Q: The target is a NUDIX domain-containing protein from Actinomycetes, possibly one domain of it: MSEPQEPVARPRTAAGVLLFDEAGRVLLVHPTYKPGWEIPGGYLHPGETPREGAARELKEELNLATPIGRLLVADWAPHPAEGDKLLFVFDGGILGKNGQAAIRPDGVEIDAYAFHAQDELDTVLIPRLARRIHAAFAARANDETQYLEHGTAGT

The starting design is a 66-residue minibinder: SEDIAFSGYTDAEQIALEMLLFLESQKKAFEDKEALRAAAAAGLSEAEYEKRMRQLEKMLRKIFLN

Here is the predicted structure of the unmutated complex.
């Protein structure tokens, strides 16, 4: 039985992946259980690294085994219903025509996918996710990783 | 500002929150043997009932992802 410990932050942690087509559009998925589009990803299992969780979610949601590249964003974004949360966004690179042909949505949690241009994201994503993904585009273009809070770099 | 208003949640998020609170009360009930009655009423072993409750919680948390 574990002894009580000093309180420390224990954020729920999630990882998502940006996959691009050759035109620079980003892959979004359509969840069956809520409105709006999202990037592929989900919460980590205990013991997973964020990269491992991202890879698992790509396989589960889309049947993809694409290598997970570098980290683009770490976003500290608590939610009132869930407490502290930390979300990672990785670069999944360009998914060529063979990779796109291999996409198989799981049909249970994800019923559709589509590639969207960056200027469409504010229309199809909730605002905090759109901010996070815009920051990820900038991080990718500048070969950096950005720390965010609620999708914003702050000052 | 949305920090006080119930409009801070979508309808799906509100339902998921209520179900997560119910699931949390069930976890506490397992410690007090009340969950044994719930598992028996569902025709499940205690271990199977706990497993299904964890699976349901994981599914509900996806509402709040992102």
């Amino acid at each position: 039985m574990s002894e009580p410990q000093e309180p420390v932050a224990r954020p729920r942690t999630a990882a998502g992946v940006l996959l691009f087509d050759e035109a620079g559009r980003v892959l979004l998925v359509h969840p069956t259980y809520k409105p709006g589009w999202e990037i592929p990803g989900g919460y980590l299992h205990p013991g997973e690294t964020p990269r491992e969780g991202a890879a698992r979610e790509l396989k589960e949601e889309l049947n993809l085994a694409t290598p997970i590249g570098r980290l683009l964003v770490a976003d500290w974004a608590p939610h009132p219903a869930e407490g502290d949360k930390l979300l990672f966004v990785f670069d999944g690179g360009i998914l060529g025509k063979n990779g796109q042909a291999a996409i198989r949505p799981d049909g249970v949690e994800i019923d559709a996918y589509a590639f969207h241009a960056q200027d469409e994201l504010d229309t199809v994503l909730i605002p905090r996710l759109a901010r996070r993904i815009h920051a990820a585009f900038a991080a990718r273009a500048n070969d950096e990783t950005q720390y965010l809070e609620h999708g914003t770099a702050g000052t | 500002s949305e920090d006080i208003a119930f409009s801070g949640y979508t309808d799906a998020e509100q339902i998921a929150l209520e179900m997560l609170l119910f699931l949390e009360s069930q976890k506490k009930a397992f410690e007090d043997k009340e969950a044994l009655r719930a598992a028996a009423a569902a025709g499940l072993s205690e271990a199977e009932y706990e497993k299904r409750m964890r699976q349901l919680e994981k599914m509900l948390r996806k509402i709040f992802l992102n």

What is the site like?

A: The target offers a basic helix bearing R128, R131 and R132, an acidic helix bearing E57, E60 and E61, and nonpolar surfaces at Y33, P35, Y43, P80 and I126. All structures and outcomes here are computed, not measured. The starting design has no reliable predicted placement. Each trial mutates the incumbent, the best design so far, and is compared with it.

Q: What does I15D do in the binder's first helix?

A: It comes out far ahead in the prediction and becomes the incumbent. The binder now has a defined pose, with D15 against target P80 and salt-bridged to target R128. A carboxylate can pair with that arginine as isoleucine cannot, which plausibly anchors the helix.

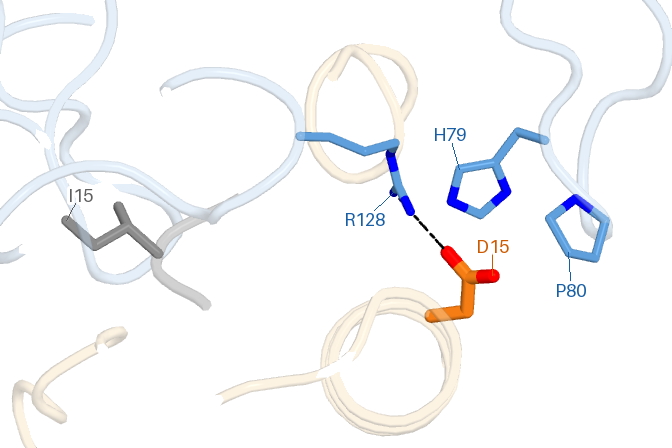
I15D near target H79, P80 and R128, with the old binder overlaid on the new pose, the old side chain gray, the new orange and target residues blue. Throughout, dashed lines are the polar contacts of just the one model drawn; the text counts only contacts that most of the models share.

Q: What about K58F, M59W and K62N in the second helix?

A: Together they come out far behind. F58 gives up salt bridges to target E57, E60 and E109, while N62 loses one to target E61 and a hydrogen bond to the G41 backbone. W59 keeps target Y33 but leaves V108 and E109. Removing lysines from an acidic surface is a likely cause, though no mutation is isolated.

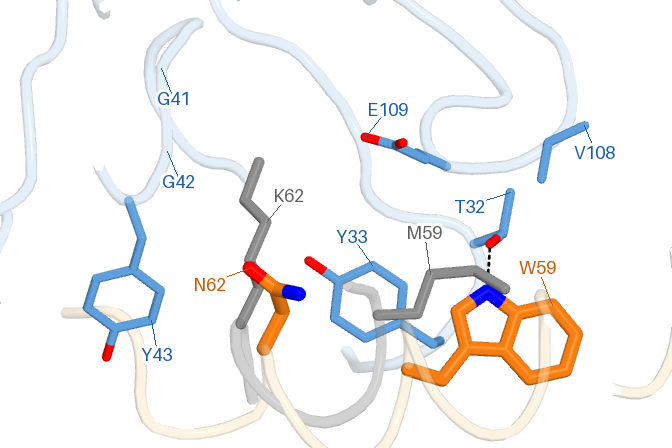
K62N and M59W among target Y33, G41, V108 and E109.

Q: And M59K alone?

A: The prediction puts it level, so M59 stays. Lysine's long chain still lies against target Y33 and V108, trading contact with E109 for a hydrogen bond to the V108 backbone. It seems to do much of methionine's job.

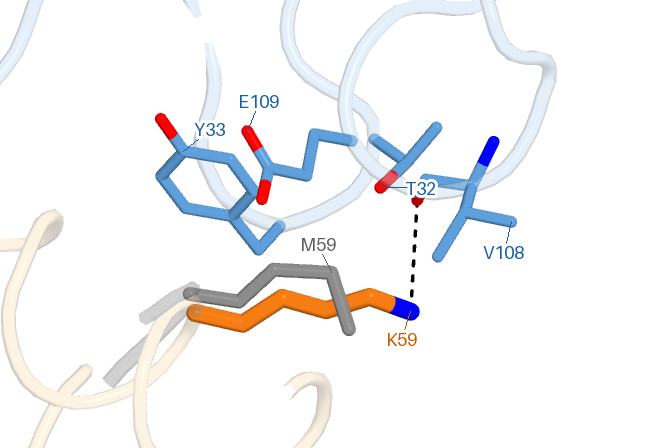
M59K beside target Y33, V108 and E109.

Q: How do D15V, A38E and L65K fare?

A: This trial comes out behind. V15 touches target H79 and P80 but cannot salt-bridge to R128, and binder D11 loses its bridge there too. In the binder's tail, K65 stays against target G42 and Y43 and pairs with target E38, but its backbone hydrogen bond moves from K85 to K34. Binder position 38, in the first helix, makes no lasting contact either way. The cost could lie at 15, 65 or both.

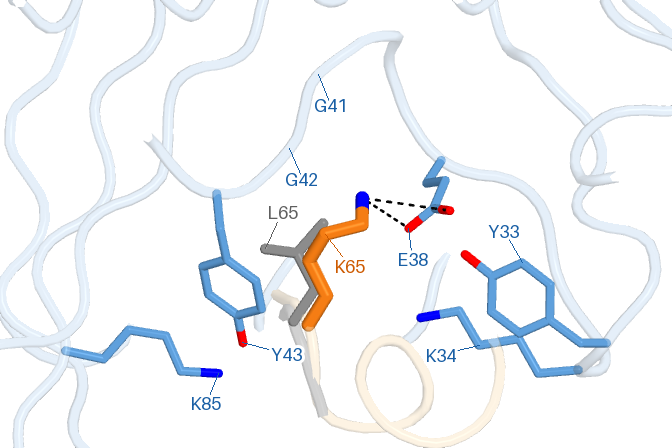
L65K among target K34, E38, Y43 and K85.

Q: What happens with I63L, late in the second helix?

A: It comes out even and is not kept. Isoleucine only grazes target Y33 and K34, and leucine rests against them more fully, to no predicted benefit.

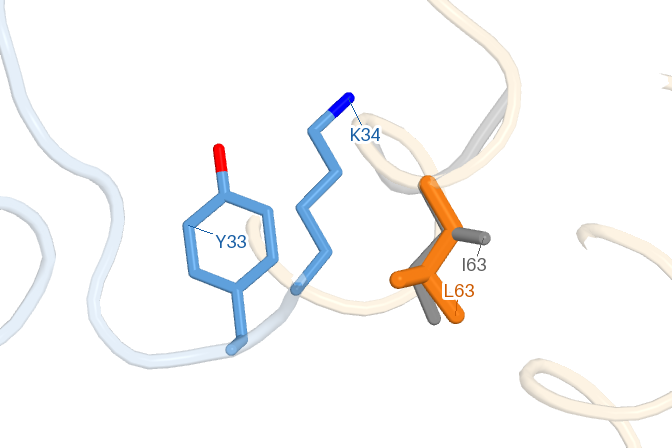
I63L beside target Y33 and K34.

Q: Suppose I63L comes with D15Y and E24K?

A: That set comes out far behind in the prediction. Y15 lies against target K34 and P35, leaving P80 and the R128 salt bridge, and binder D11 also loses R128. L63 remains by target Y33 and K34, and first-helix position 24 has no stable contact. Since I63L alone is neutral, D15Y is the main suspect.

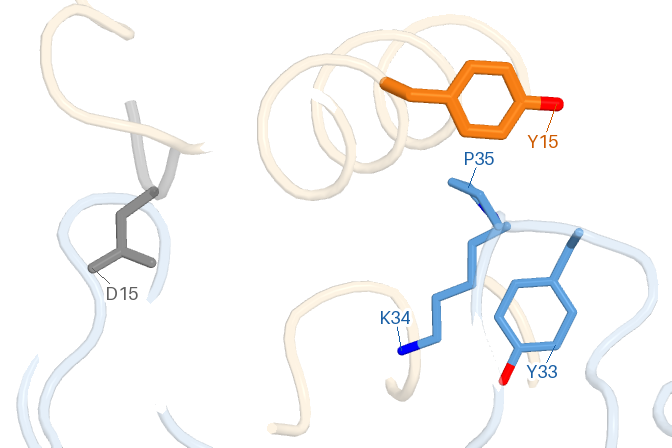
D15Y near target Y33, K34 and P35, with the old binder overlaid on the new pose.

Q: What about D3E, in the binder's opening loop?

A: It comes out level, and D3 stays. Aspartate skims target H30, P35 and G36, while glutamate skims W37. The charge is unchanged and both contacts are marginal.

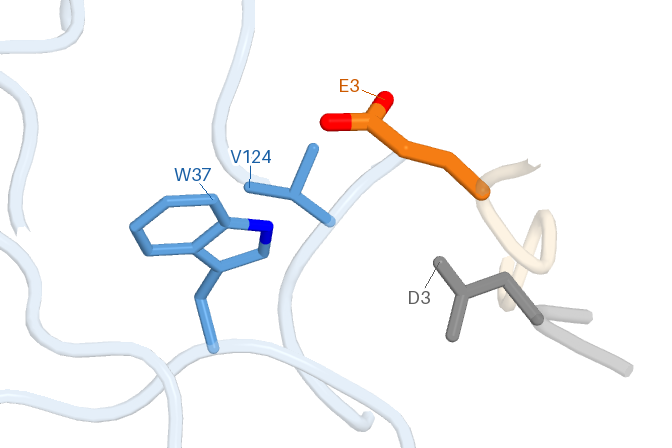
D3E near target W37 and V124, with the old binder overlaid on the new pose.

Q: And N66I, at the binder's C-terminus?

A: In the prediction it comes out behind. Asparagine hydrogen-bonds to target E38 and R132, and through its backbone to R128, while touching I126 and L129. Isoleucine retains only L129, suggesting that this charged spot suits a polar side chain.

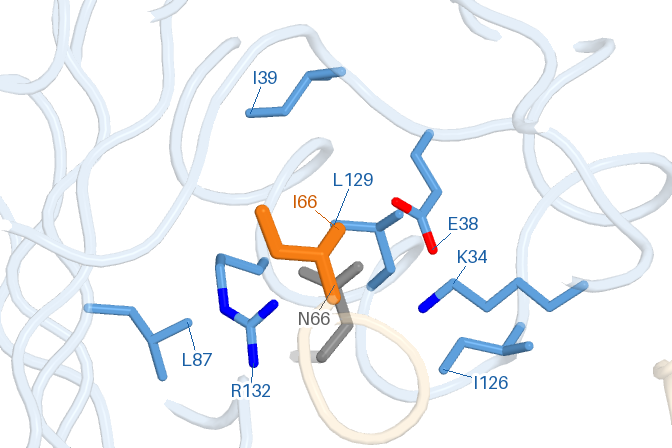
N66I among target E38, I126, L129 and R132.

Q: How does the combination Y9E, F30K and I63L do?

A: It comes out far behind. In the opening loop, Y9 rests on target P127, which E9 hardly reaches. First-helix position 30 has no lasting contact, and L63 meets target Y33 and K34 as it does alone. Losing an aromatic ring against proline may matter, but F30K could also disturb the binder's own fold.

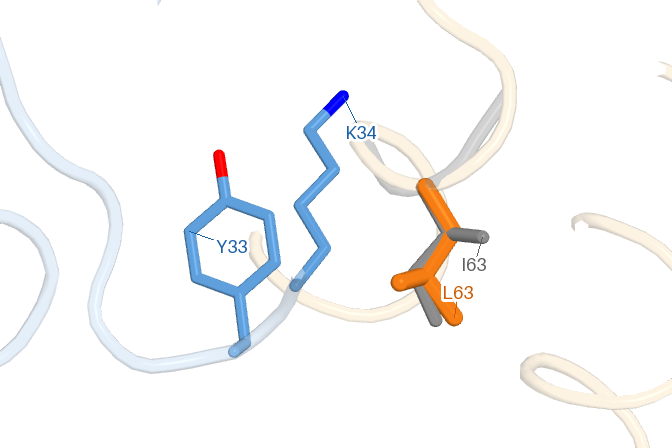
I63L next to target Y33 and K34.

Q: What follows from M59S, K62Y and F64T?

A: The variant comes out far behind, with no dependable pose. In the incumbent, M59 touches target Y33, V108 and E109, K62 pairs with target E61, and F64 covers target H79, A81 and E82. Shrinking two nonpolar side chains and removing a charge probably strips too much from the second helix, though their shares are unknown.

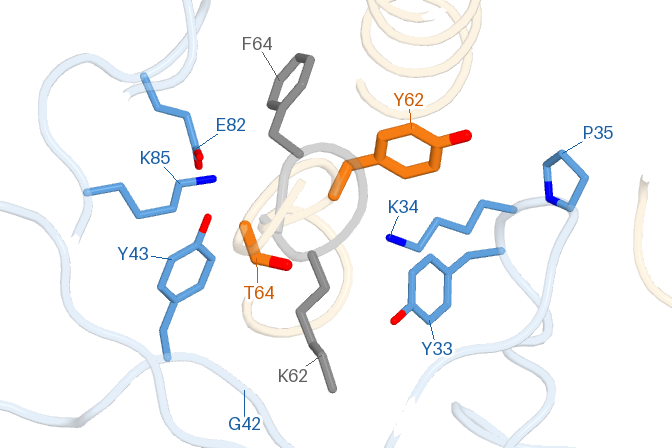
F64T and K62Y near target Y33, Y43, E82 and K85, with the variant overlaid on the incumbent's pose.

Q: What does L65D do?

A: The prediction has it coming out behind. Aspartate keeps target Y43 and gains a salt bridge to K34, but loses G42 and the backbone hydrogen bond to K85. It also sits near target E38, a like charge. Both charged replacements at 65 lose the K85 bond, so leucine may seat the tail better.

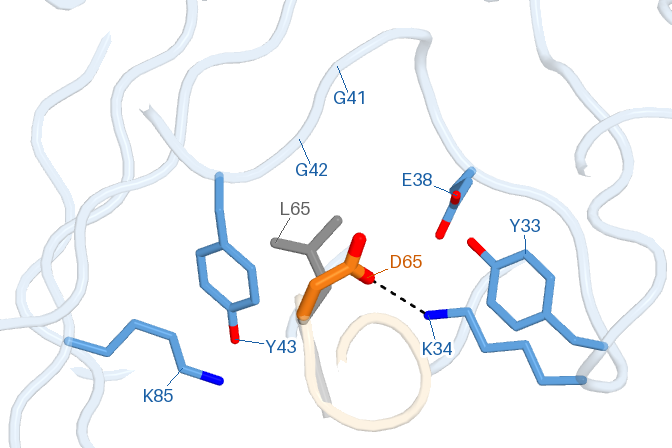
L65D among target K34, E38, Y43 and K85.

Q: And Q14N, M59K and R61E together?

A: They come out level and are not carried forward. First-helix N14 touches target I126 as glutamine does, and K59 behaves as before. Binder R61, in the second helix, leans on target Y43, whereas glutamate only brushes Y43 and E82. These positions look tolerant, although opposing effects could cancel.

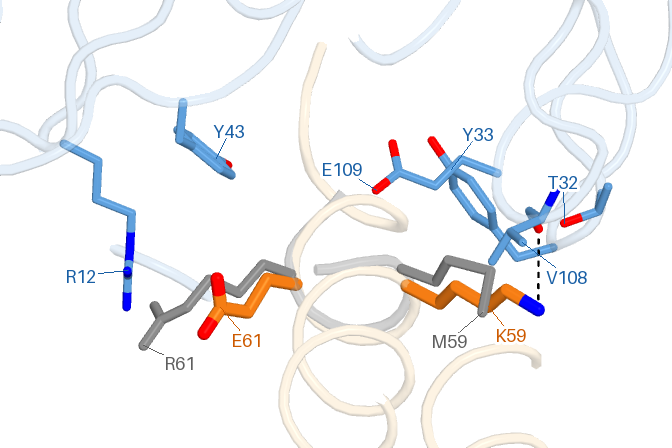
M59K and R61E near target Y33, Y43, V108 and E109.

Q: What about F6L, D11I and M59E?

A: This trial comes out far behind in the prediction, and the binder cannot be placed reliably. The incumbent's F6 reaches from the opening loop to target P35, G36, V124, L125 and I126, and first-helix D11 bridges to target R128 and R131. Leucine is smaller than phenylalanine, isoleucine is uncharged, and E59 could repel target E109. Any of these might contribute.

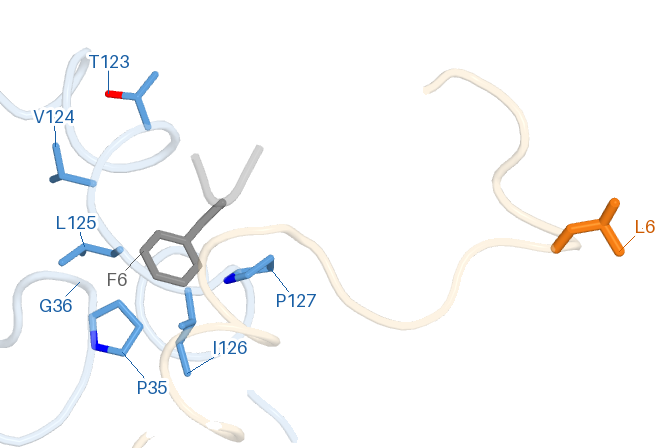
F6L near target P35, G36, V124 and I126, with the variant overlaid on the incumbent's pose.

Q: And F6H, D11I and F64Q?

A: These also come out far behind, without a trustworthy pose. The binder's acid facing target R128 and R131 is again gone, and two well-embedded phenylalanines become more polar. D11I is common to both trials but never appears alone, so it cannot take the blame by itself.

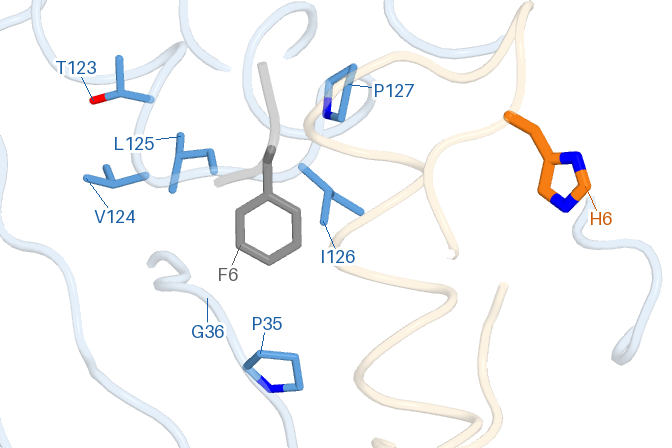
F6H near target P35, G36, V124 and I126, with the variant overlaid on the incumbent's pose.

Q: How does E18L fare, in the first helix?

A: It comes out far behind, leaving the pose uncertain. E18 hydrogen-bonds to target H79 and salt-bridges to R128, and leucine's side chain can do neither. That bridge also disappears in level trials such as M59K, so the H79 bond or the overall charge here may matter more.

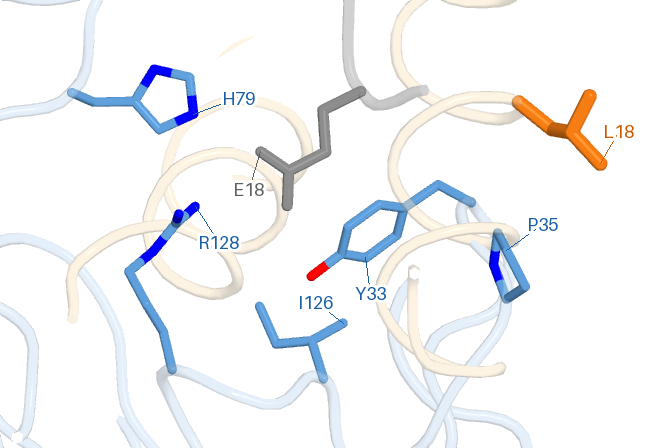
E18L near target H79, I126 and R128, with the variant overlaid on the incumbent's pose.

Q: What happens with F64V?

A: Valine comes out far behind in the prediction. It leaves phenylalanine's place on target H79, A81 and E82 for G42 and Y43, and its backbone hydrogen bond switches from K85 to K34. Binder K58 also loses its bridge to target E57. The large ring may hold the second helix in position.

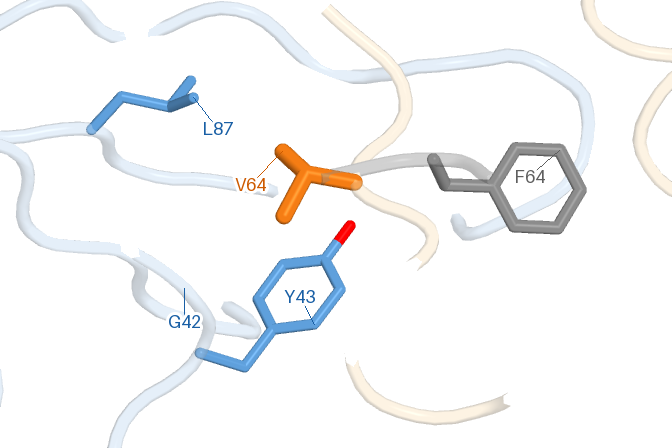
F64V near target G42, Y43 and L87, with the old binder overlaid on the new pose.

Q: And L21M, in the first helix?

A: It comes out on a par with the incumbent, so L21 remains. Contact moves from target K34 to neighboring P35, and either nonpolar side chain seems adequate.

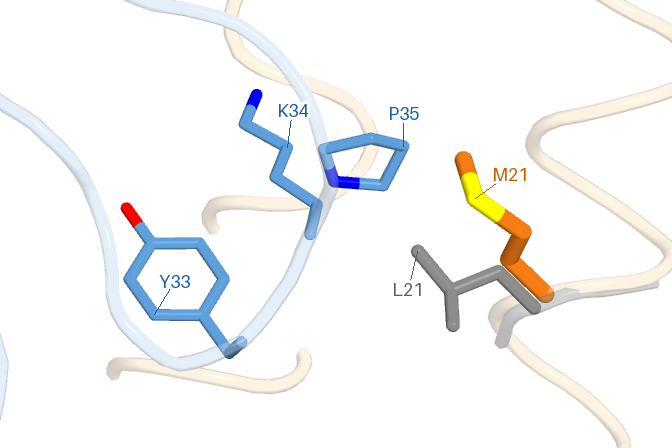
L21M beside target Y33, K34 and P35.

Q: What do D3E, A5D and A38E do?

A: They come out ahead in the prediction, and all are kept. E3 hydrogen-bonds to target H30, which D3 only skims. D5 brushes target T123, where alanine has no stable contact, and binder F6 gains packing and a backbone-to-backbone hydrogen bond with T123. Binder E38 makes no lasting contact. A better-seated opening loop is a plausible explanation, but D3E alone is neutral, so the credit belongs to the combination.

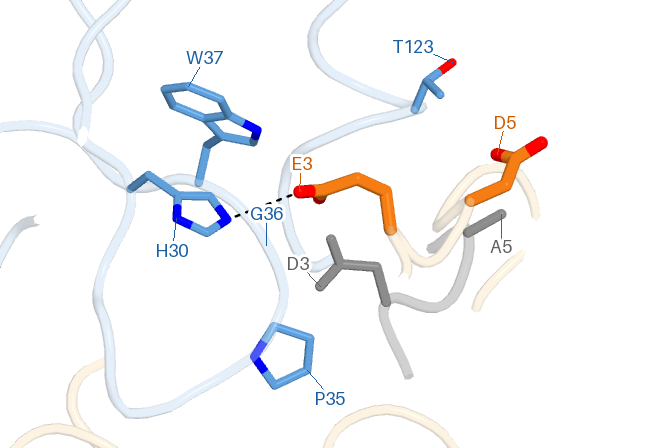
D3E and A5D near target H30, P35, W37 and T123.

Q: Which design is best overall?

A: The one carrying D3E, A5D, I15D and A38E. It comes out far ahead of the start, with a confidently predicted interface: SEEIDFSGYTDAEQDALEMLLFLESQKKAFEDKEALREAAAAGLSEAEYEKRMRQLEKMLRKIFLN

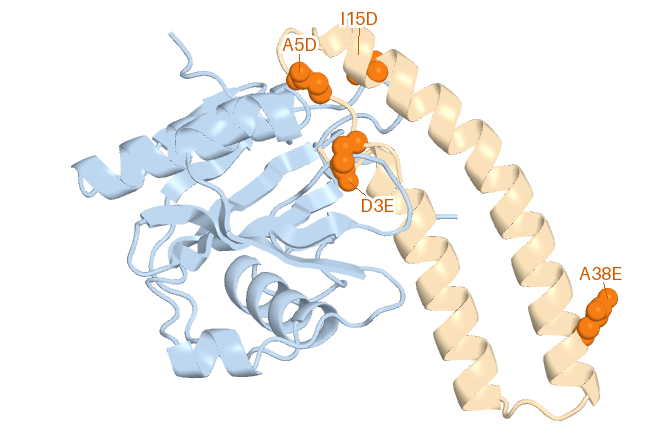
The whole final complex, with the target pale blue, the binder pale orange and side chains that differ from the start as orange spheres.

Q: What does this target want from a binder?

A: The predictions favor acids on the first helix facing the target's arginines and H79: D15 and E18 most clearly, and probably D11. At the binder's far end, they favor a large aromatic at 64 against target H79, A81 and E82, leucine at 65 on target G42 and Y43, and asparagine at 66 bonding to target E38 and R132.

Combined mutations suggest, less firmly, keeping binder K58 and K62 opposite the target's glutamates and aromatic F6 and Y9 in the opening loop, along with the acidic set at 3, 5 and 38. Binder positions 21 and 63 tolerate similar nonpolar residues, and 59 accepts lysine. The predictions disfavor nonpolar residues at 15, 18 or 66, a small side chain at 64, and a charge at 65, most clearly a negative one.